# Tuning a nanobody against ClpS

The target was ClpS, the adapter protein of the ATP-dependent Clp protease, and the binder was a nanobody of 120 residues. The starting design could not be placed on the target with any confidence. All structures were computed, and so was every verdict on whether a replacement raised, lowered or preserved binding; nothing was measured.

Target sequence: MVKEVPDQTPNNDEEGVITKEPPKSKKRKKPQKPGKFAVILHNDDYTPMEFVVYALQEVFNHPFDRAERIMLSVHKEGMGVAGIYRLEIAETKAYETAELAKENQYPLKITIEEIVE

Starting nanobody: QVQLQESGGGLVQPGGSLRLSCAASGSNIKYSLLGWYRQAPGKQREQVATINLFGSTNYADSVKGRFTISRDNAKNTVYLQMNSLKPEDTAVYYCNAREPRLRRLGENSWGQGTQVTVSS

This is the structural model for those sequences.
């Protein structure tokens, strides 16, 4: 089961219009309020704390004190929220963080989770 | 990857004071567990004091109330203030750093040591 793929339950077009109704198009969902997504950093045995603070400052533009608090959350709670964005930005931030970790040969795991309000 | 260099050792009379310094280079020690250890001739190296990233300290019973560990992250340096020195404090003093990883502490880094001699 893929947690990152929302249920695509179709919203049917309205029925009963006498005028020209467009062909039953693909089961597209109507646009809704754009979702918000959390970029999550996960704990591991090998990534230095200093690197995580650096990444939070460089990729997520957090001031030092906030970057430190997030890093400590990863350490103490097993995960921490690096930022909350629309999907496209969340994906870009996750990618940039993963590439930075890869360059330094750290196994830092980054995930994206939809926030349901 | 962090390199540690101790200084401030020397000869001192009983009851005297010394301040040891340990300068770090090559890496930032801000998040490291830092410590001072000592080894007297013929004895095993023993922990004297540690200080973690939050500033919480631990001391060997034999030095409590006489020694104070501190850190200056801006200068990338850790200190040991030694007061009321006794002949049994005579030893080579070593600085230690352990860089924390997200879940656990990393490997030890050691300095080369500085001699402290307490003698009348």
């Amino acid at each position: 089961m893929v947690k990152e793929v929302p249920d695509q339950t179709p919203n049917n077009d309205e029925e009963g219009v006498i005028t020209k109704e467009p062909p039953k198009s693909k089961k597209r969902k109507k646009p809704q309020k754009p979702g918000k997504f959390a970029v999550i950093l996960h704990n591991d045995d090998y990534t230095p704390m200093e690197f995580v603070v650096y990444a939070l400052q460089e990729v997520f533009n957090h001031p030092f004190d906030r970057a430190e608090r997030i890093m400590l959350s990863v350490h103490k709670e097993g995960m921490g929220v690096a930022g909350i964005y629309r999907l496209e930005i969340a994906e870009t931030k996750a990618y940039e963080t993963a590439e930075l970790a890869k360059e330094n040969q750290y196994p830092l795991k980054i995930t994206i989770e939809e926030i349901v309000e | 990857q962090v390199q540690l260099q101790e200084s401030g050792g020397g000869l001192v009379q009983p009851g005297g004071s010394l301040r040891l310094s340990c300068a770090a280079s090559g890496s930032n020690i801000k998040y490291s567990l830092l410590g001072w250890y000592r080894q007297a001739p013929g004895k095993q190296r023993e922990q004297v004091a540690t200080i973690n990233l939050f500033g919480s300290t631990n001391y060997a019973d034999s030095v409590k109330g006489r020694f104070t560990i501190s850190r200056d992250n801006a200068k990338n340096t850790v200190y040991l203030q030694m007061n009321s020195l006794k002949p049994e404090d005579t030893a080579v003093y070593y600085c230690n750093a352990r860089e924390p990883r997200l879940r656990r502490l990393g490997e030890n880094s050691w300095g080369q040591g500085t001699q402290v001699t307490v003698s009348s």

Residues are numbered sequentially along each chain, not by an antibody scheme. Every replacement was made in the binder, starting from the reference, the best design up to that point.

## Design 1

P100E, L102F and R104Q changed three CDR3 residues whose partners were unknown. If these replacements were made, binding would probably be compromised. The pose remained uncertain, so no contact could explain the result.

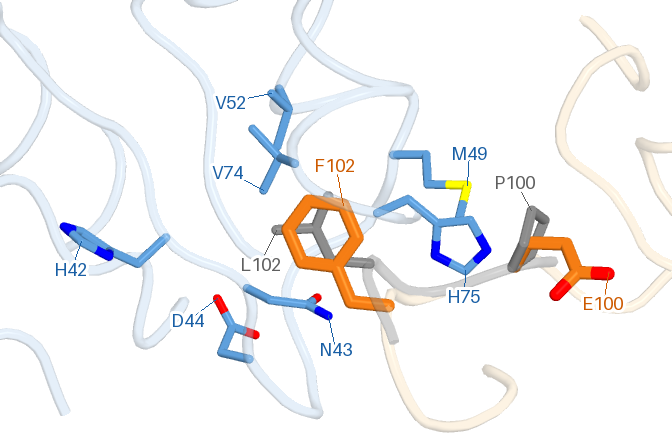
L102F and P100E near target N43, M49 and H75, with old side chains in gray, new ones in orange and target residues in blue. Throughout, dashed lines are the polar contacts of just the one model drawn; some don't hold up in repeat predictions, and the text doesn't count them.

## Design 2

N28K in CDR1 accompanied L102G and R103S in CDR3, all at positions without established contacts. The binder bearing them was predicted to underperform the reference, and it too lacked a reliable placement.

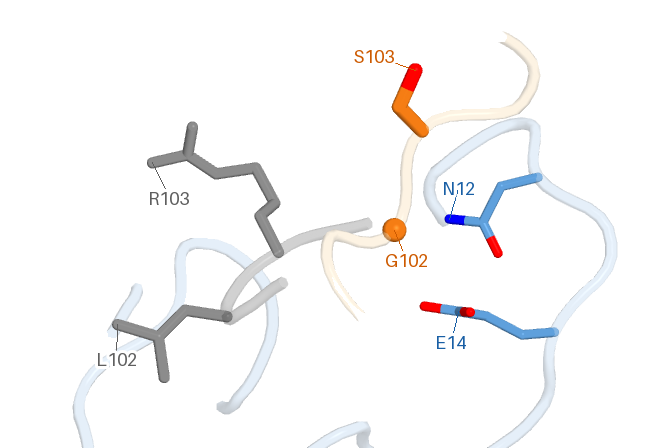
L102G and R103S with target N12 and E14, the old binder overlaid on the new pose.

## Design 3

P100I and R103T replaced a proline and an arginine in the still unplaced CDR3. The computed effect on binding was detrimental. Again, there was no trustworthy interface to interpret.

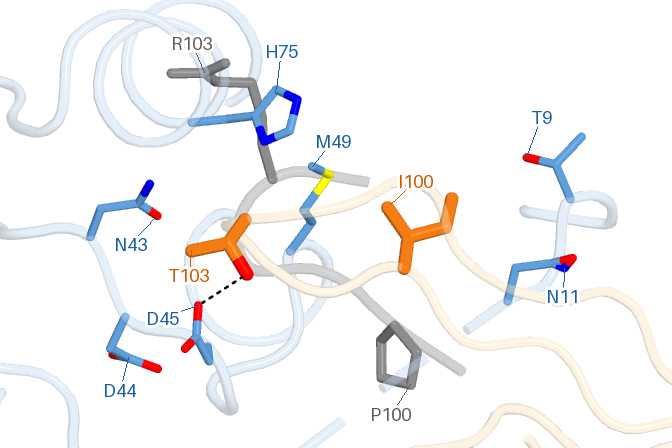
R103T and P100I with target N43, D45 and M49, the old binder overlaid on the new pose.

## Design 4

N52R put an arginine into CDR2, while R103N and R104G removed two from CDR3; none of the old residues had known partners. With these present, the binder's hold was expected to tighten.

A credible pose emerged. Binder R52 formed salt bridges with target E50 and E68 and lay against target F64. Binder N103 touched target N43 and hydrogen-bonded to target D45 and the D44 backbone, while binder G104 grazed D45. Arginine plausibly suited the paired glutamates, though the three replacements shared the credit. This became the reference.

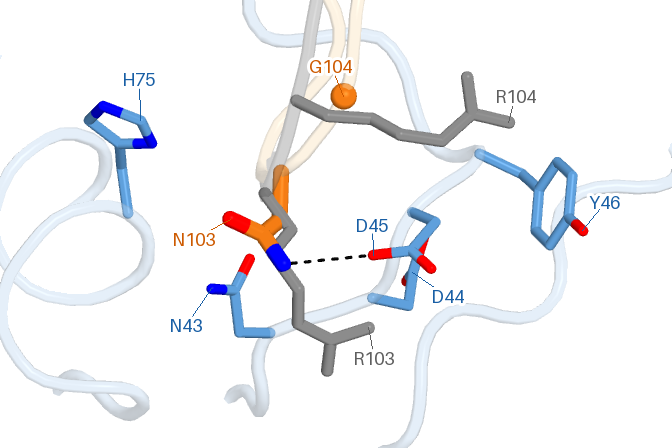
R103N and R104G beside target N43, D44 and D45.

## Design 5

R52K shortened the residue bridging target E50 and E68, and P100L replaced a proline that rested on target M49 and shared a backbone hydrogen bond with it. The variant was predicted to bind more strongly than the reference.

Binder L100 kept both M49 interactions, but K52 found no stable partner. The pose shifted: binder S27 and N28 bonded to target E50, and binder K30 paired with target E68, while binder Y31 left target P48, F51 and Y54. Leucine may have suited the greasy methionine, but its contribution was not isolated. Both replacements were carried forward.

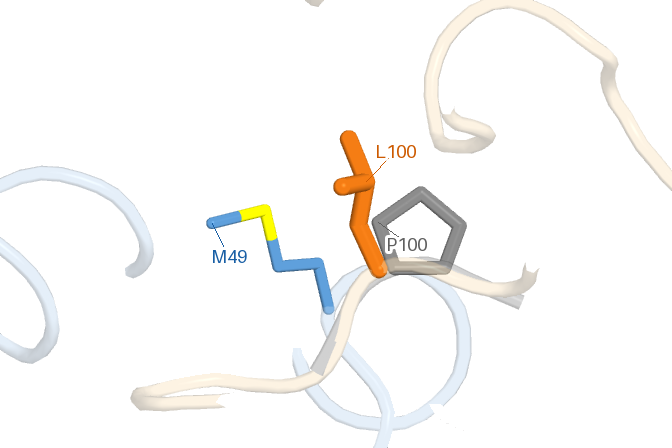
P100L beside target M49.

## Design 6

Y31W enlarged a CDR1 tyrosine that touched target M49, E50, V53, F64 and M71 and hydrogen-bonded to target E68. K52R replaced the unpartnered lysine. If both were made, binding would probably be compromised.

In a shifted pose, binder W31 met target P48, E50, F51, Y54 and Y106, and binder R52 regained its salt bridges. However, the bonds from binder S27, N28 and K30 disappeared, a loss that may have outweighed the gains.

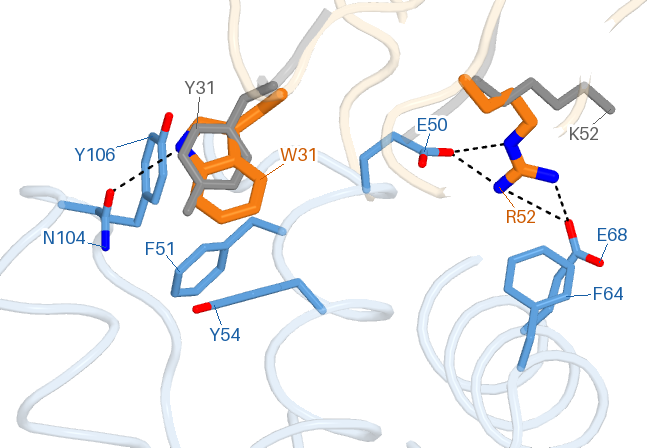
Y31W and K52R with target E50, F51, Y54 and E68, the old binder overlaid on the new pose.

## Design 7

N28D altered a residue whose backbone bonded to target E50, Y31W again replaced the tyrosine beside target M49 and F64, and L33R changed an unengaged leucine. This binder was predicted to fall far below the reference.

The pose moved and binder W31 reached the target's aromatic patch of F51, Y54 and Y106, but neither D28 nor R33 held a contact. Binder S27 and K30 also lost their bonds. Aspartate may have been unwelcome near this acidic surface.

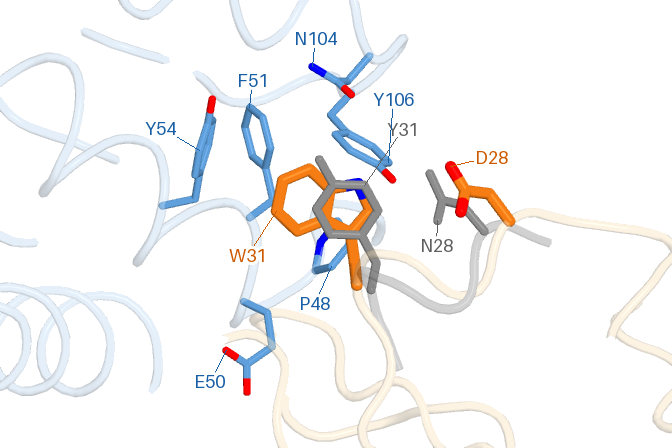
Y31W and N28D with target P48, E50 and F51, the old binder overlaid on the new pose.

## Design 8

L33R and K52R replaced two residues without lasting contacts, and L53G removed a CDR2 side chain that touched target M49. Their modelled effect on binding was favorable.

Binder R33 and R52 both formed salt bridges with target E50, R52 also reached target E68 and F64, and the binder's G53 backbone bonded to E50. Binder Y31 returned to target P48, F51 and Y54 as the S27, N28 and K30 bonds lapsed. Each arginine had already appeared in a losing design, so the combination probably mattered, with glycine perhaps making room. This became the reference.

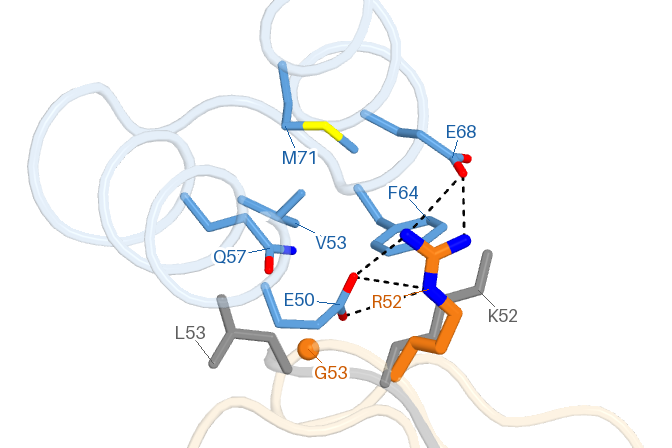
K52R and L53G with target E50, F64 and E68, the old binder overlaid on the new pose.

## Design 9

L102M changed a leucine nestled among target N43, T47, V52 and V74, with backbone bonds to target T47 and H75. G104H replaced a glycine that only brushed target M49 and H75. With both present, the hold was expected to loosen sharply.

Binder M102 kept the backbone bonds and touched more residues, and binder H104 bonded to the target's D45 backbone. The contacts did not explain so large a decline, although the loop may have needed glycine's flexibility.

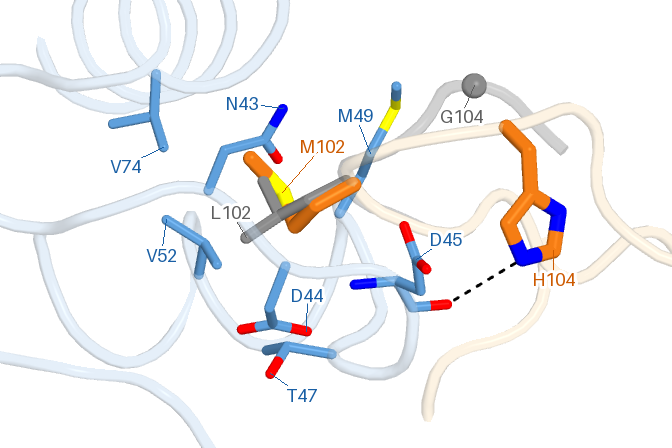
L102M and G104H beside target D45, T47, V52 and V74.

## Design 10

R33T replaced an arginine paired with target E50, L102F enlarged the nestled leucine, and N103R replaced the asparagine bonded to target D45. The variant was predicted to bind far less strongly than the reference.

The pose shifted, and none of the new residues kept a stable contact. Threonine could not supply the salt bridge, and phenylalanine may have been too bulky for the leucine's niche.

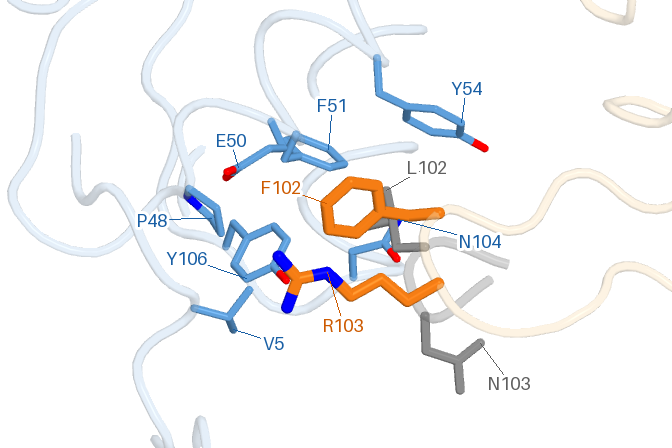
L102F and N103R with target P48, F51 and Y54, the old binder overlaid on the new pose.

## Design 11

R52D reversed the charge facing target E50 and E68, G53L replaced the glycine bonded to E50, and N103R again changed the partner of target D45. If these were made, binding would probably be severely compromised.

Binder R103 gained a salt bridge with D45 and binder L53 touched target M49, but D52 engaged nothing, and the shifted pose drew binder Y31 off target P48, F51 and Y54. Repulsion between aspartate and the glutamates was a likely contributor.

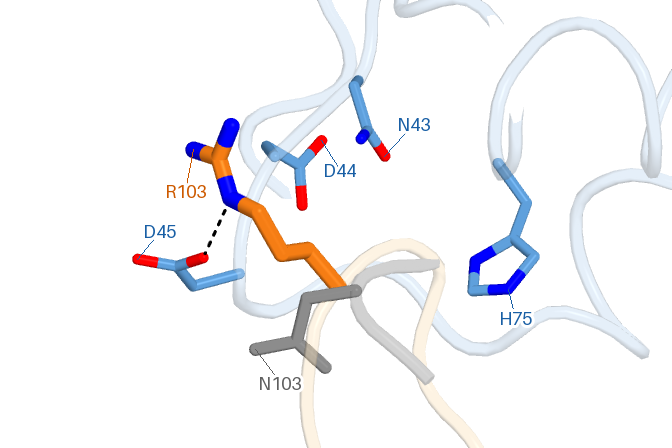
N103R beside target N43, D44 and D45.

## Design 12

L100T, L102M and G104P changed the leucine on target M49, the leucine beside target V52 and V74, and the glycine skimming target H75. This binder was predicted to underperform the reference by a wide margin.

It could no longer be placed reliably. Proline may have forced an unsuitable loop shape, though no single cause was established.

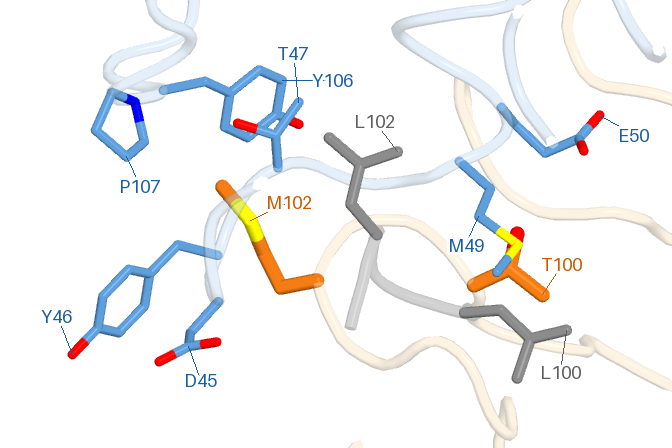
L102M and L100T with target T47, M49 and E50, the variant overlaid on the earlier pose.

## Design 13

S56R replaced a CDR2 serine touching target F64, while L100R and L102V replaced the leucines against target M49 and V52, respectively. The computed effect was strongly detrimental.

All three positions kept their main contacts, leaving the decline unexplained. Possibly arginine suited the nonpolar partners poorly, or valine filled its niche less well.

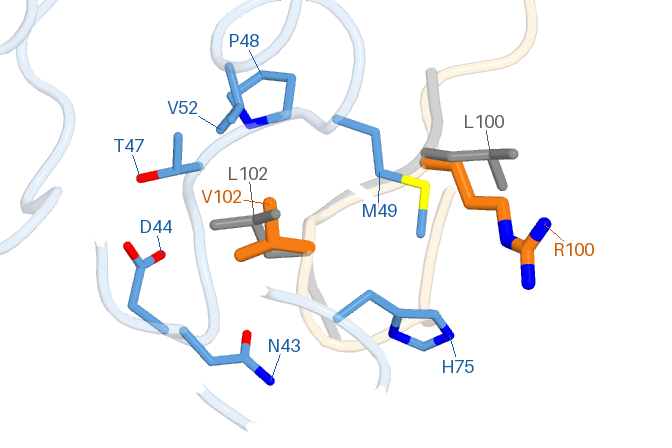
L102V and L100R beside target T47, M49 and V52.

## Design 14

Y31W replaced the tyrosine now lying against target P48, E50, F51, Y54, N104 and Y106. E99L replaced a CDR3 glutamate touching target P48. With both present, the hold was expected to tighten.

Binder W31 kept all those partners except N104, and binder L99 stayed on P48. The broader ring plausibly suited the aromatic patch, while leucine offered proline a nonpolar neighbor and removed a negative charge near an acidic target. Tryptophan had featured in two losing designs, so context probably mattered. This became the reference.

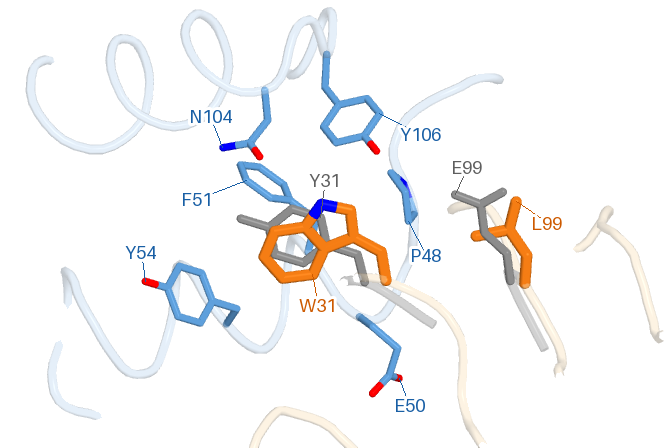
Y31W and E99L beside target P48, F51, Y54 and Y106.

## Design 15

W31K replaced the tryptophan on the aromatic patch, and R101F replaced an arginine lying along target D45, Y46 and T47. The variant was predicted to bind much less strongly than the reference.

Binder K31 reached only target Y106, and binder F101 touched target Y46 and P48. The salt bridges from binder R33 to target E50 and binder R52 to target E68 also vanished, suggesting that the damage spread beyond the replaced positions.

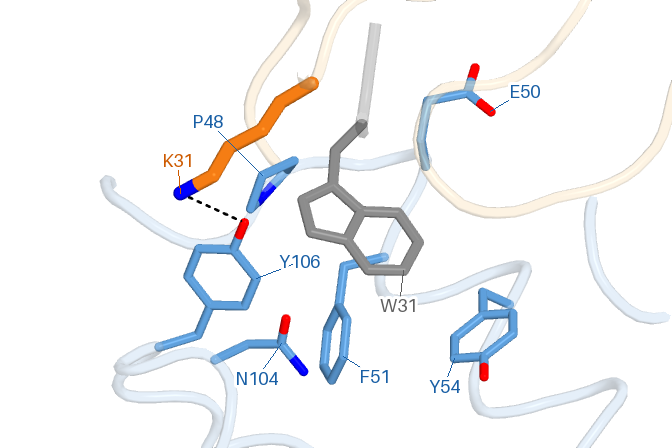
W31K beside target F51, Y54 and Y106.

## Design 16

G53Q replaced the glycine grazing target E50, L99A trimmed the leucine on target P48, and R101Y replaced the arginine along target D45 to T47. If these were made, binding would probably be greatly compromised.

Binder Q53 made only glancing contacts, A99 lost P48, and Y101 moved off D45 and T47. Binder R52 again lost its bridge to target E68. Alanine was presumably too short, and an aromatic ring perhaps a poor match for the aspartate.

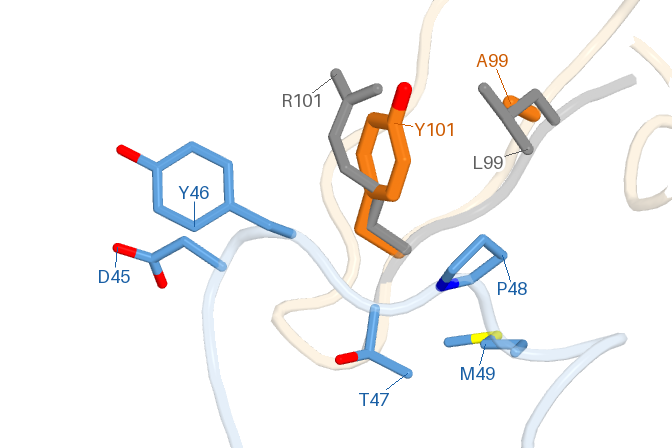
R101Y and L99A beside target D45, Y46 and P48.

## Design 17

G53S, L99I and R101T revisited the same residues, beside target E50, P48 and D45, respectively. The binder bearing them was predicted to underperform the reference.

Binder S53 bonded to E50 through its backbone, I99 retained P48, and T101 kept target D45 and Y46 but lost T47. These preserved contacts may explain why the decline was milder than in the previous design.

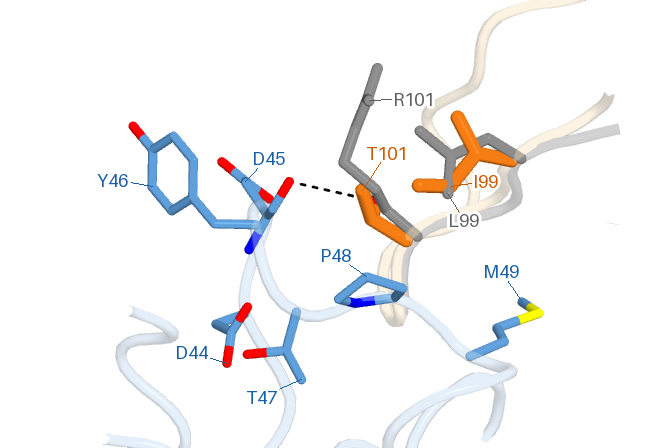
R101T and L99I beside target D45, Y46 and P48.

## Design 18

W31I replaced the ring on the aromatic patch, and R33Y replaced an arginine paired with target E50. The modelled effect was strongly detrimental.

Binder I31 touched only target P48, Y33 scarcely reached E50, and binder R52 lost its bridge to target E68. Aromatic coverage and charge pairing both shrank, which probably accounted for the result.

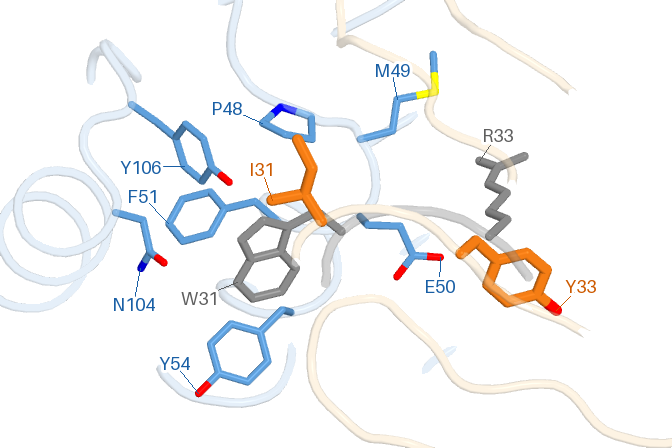
W31I and R33Y beside target P48, E50 and F51.

## Design 19

W31Y returned tyrosine to the aromatic patch, and R52W replaced the arginine spanning target E50, E68 and F64. With both present, the hold was expected to loosen greatly.

Binder Y31 covered most of the patch, though not target Y54, whereas binder W52 merely brushed E50. Since tyrosine had served in earlier references, the lost salt bridges were the likelier cause.

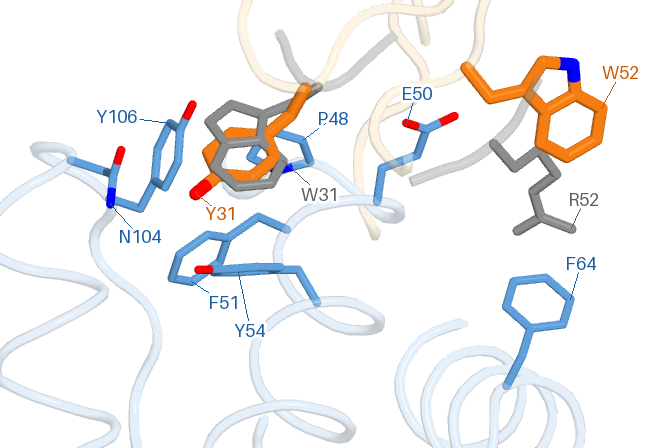
W31Y and R52W beside target E50, F51 and F64.

## What this target wants from a binder

Design 14 was the best overall, with a confidently modelled interface and far better predicted binding than the start. It carried Y31W, L33R, N52R, L53G, E99L, P100L, R103N and R104G.

Final nanobody: QVQLQESGGGLVQPGGSLRLSCAASGSNIKWSRLGWYRQAPGKQREQVATIRGFGSTNYADSVKGRFTISRDNAKNTVYLQMNSLKPEDTAVYYCNARLLRLNGLGENSWGQGTQVTVSS

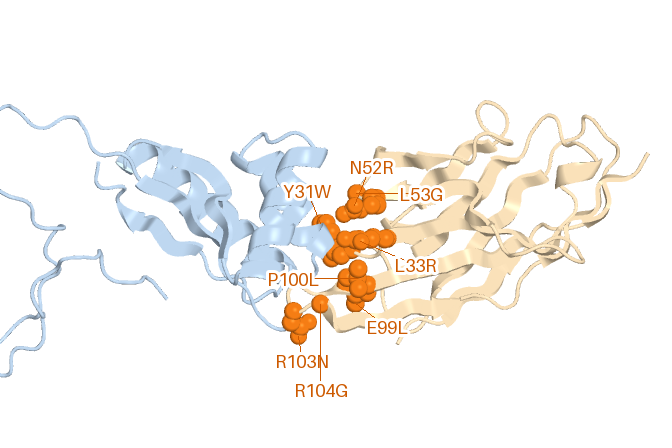
The final complex, with the target in pale blue, the binder in pale orange and side chains that differ from the start as orange spheres.

The predictions favored a large aromatic residue at binder position 31, over target P48, F51, Y54 and Y106. They favored arginines at binder positions 33 and 52, facing target E50 and, for 52, E68, with glycine at 53. Binder F54 and S56 added contacts with target Y54 and F64, respectively.

In CDR3, they favored leucines at binder positions 99, 100 and 102, against target P48, M49 and the V52/V74 niche, respectively, with backbone bonds securing the loop. Binder R101 and N103 lay along the target loop around D45, followed by a flexible G104.

Designs fared worse when they added acidic residues, lost the aromatic ring at binder position 31, or replaced L102, R101 or G104. Because replacements always came in groups, these preferences remain inferences, and extra contacts alone did not guarantee better predicted binding.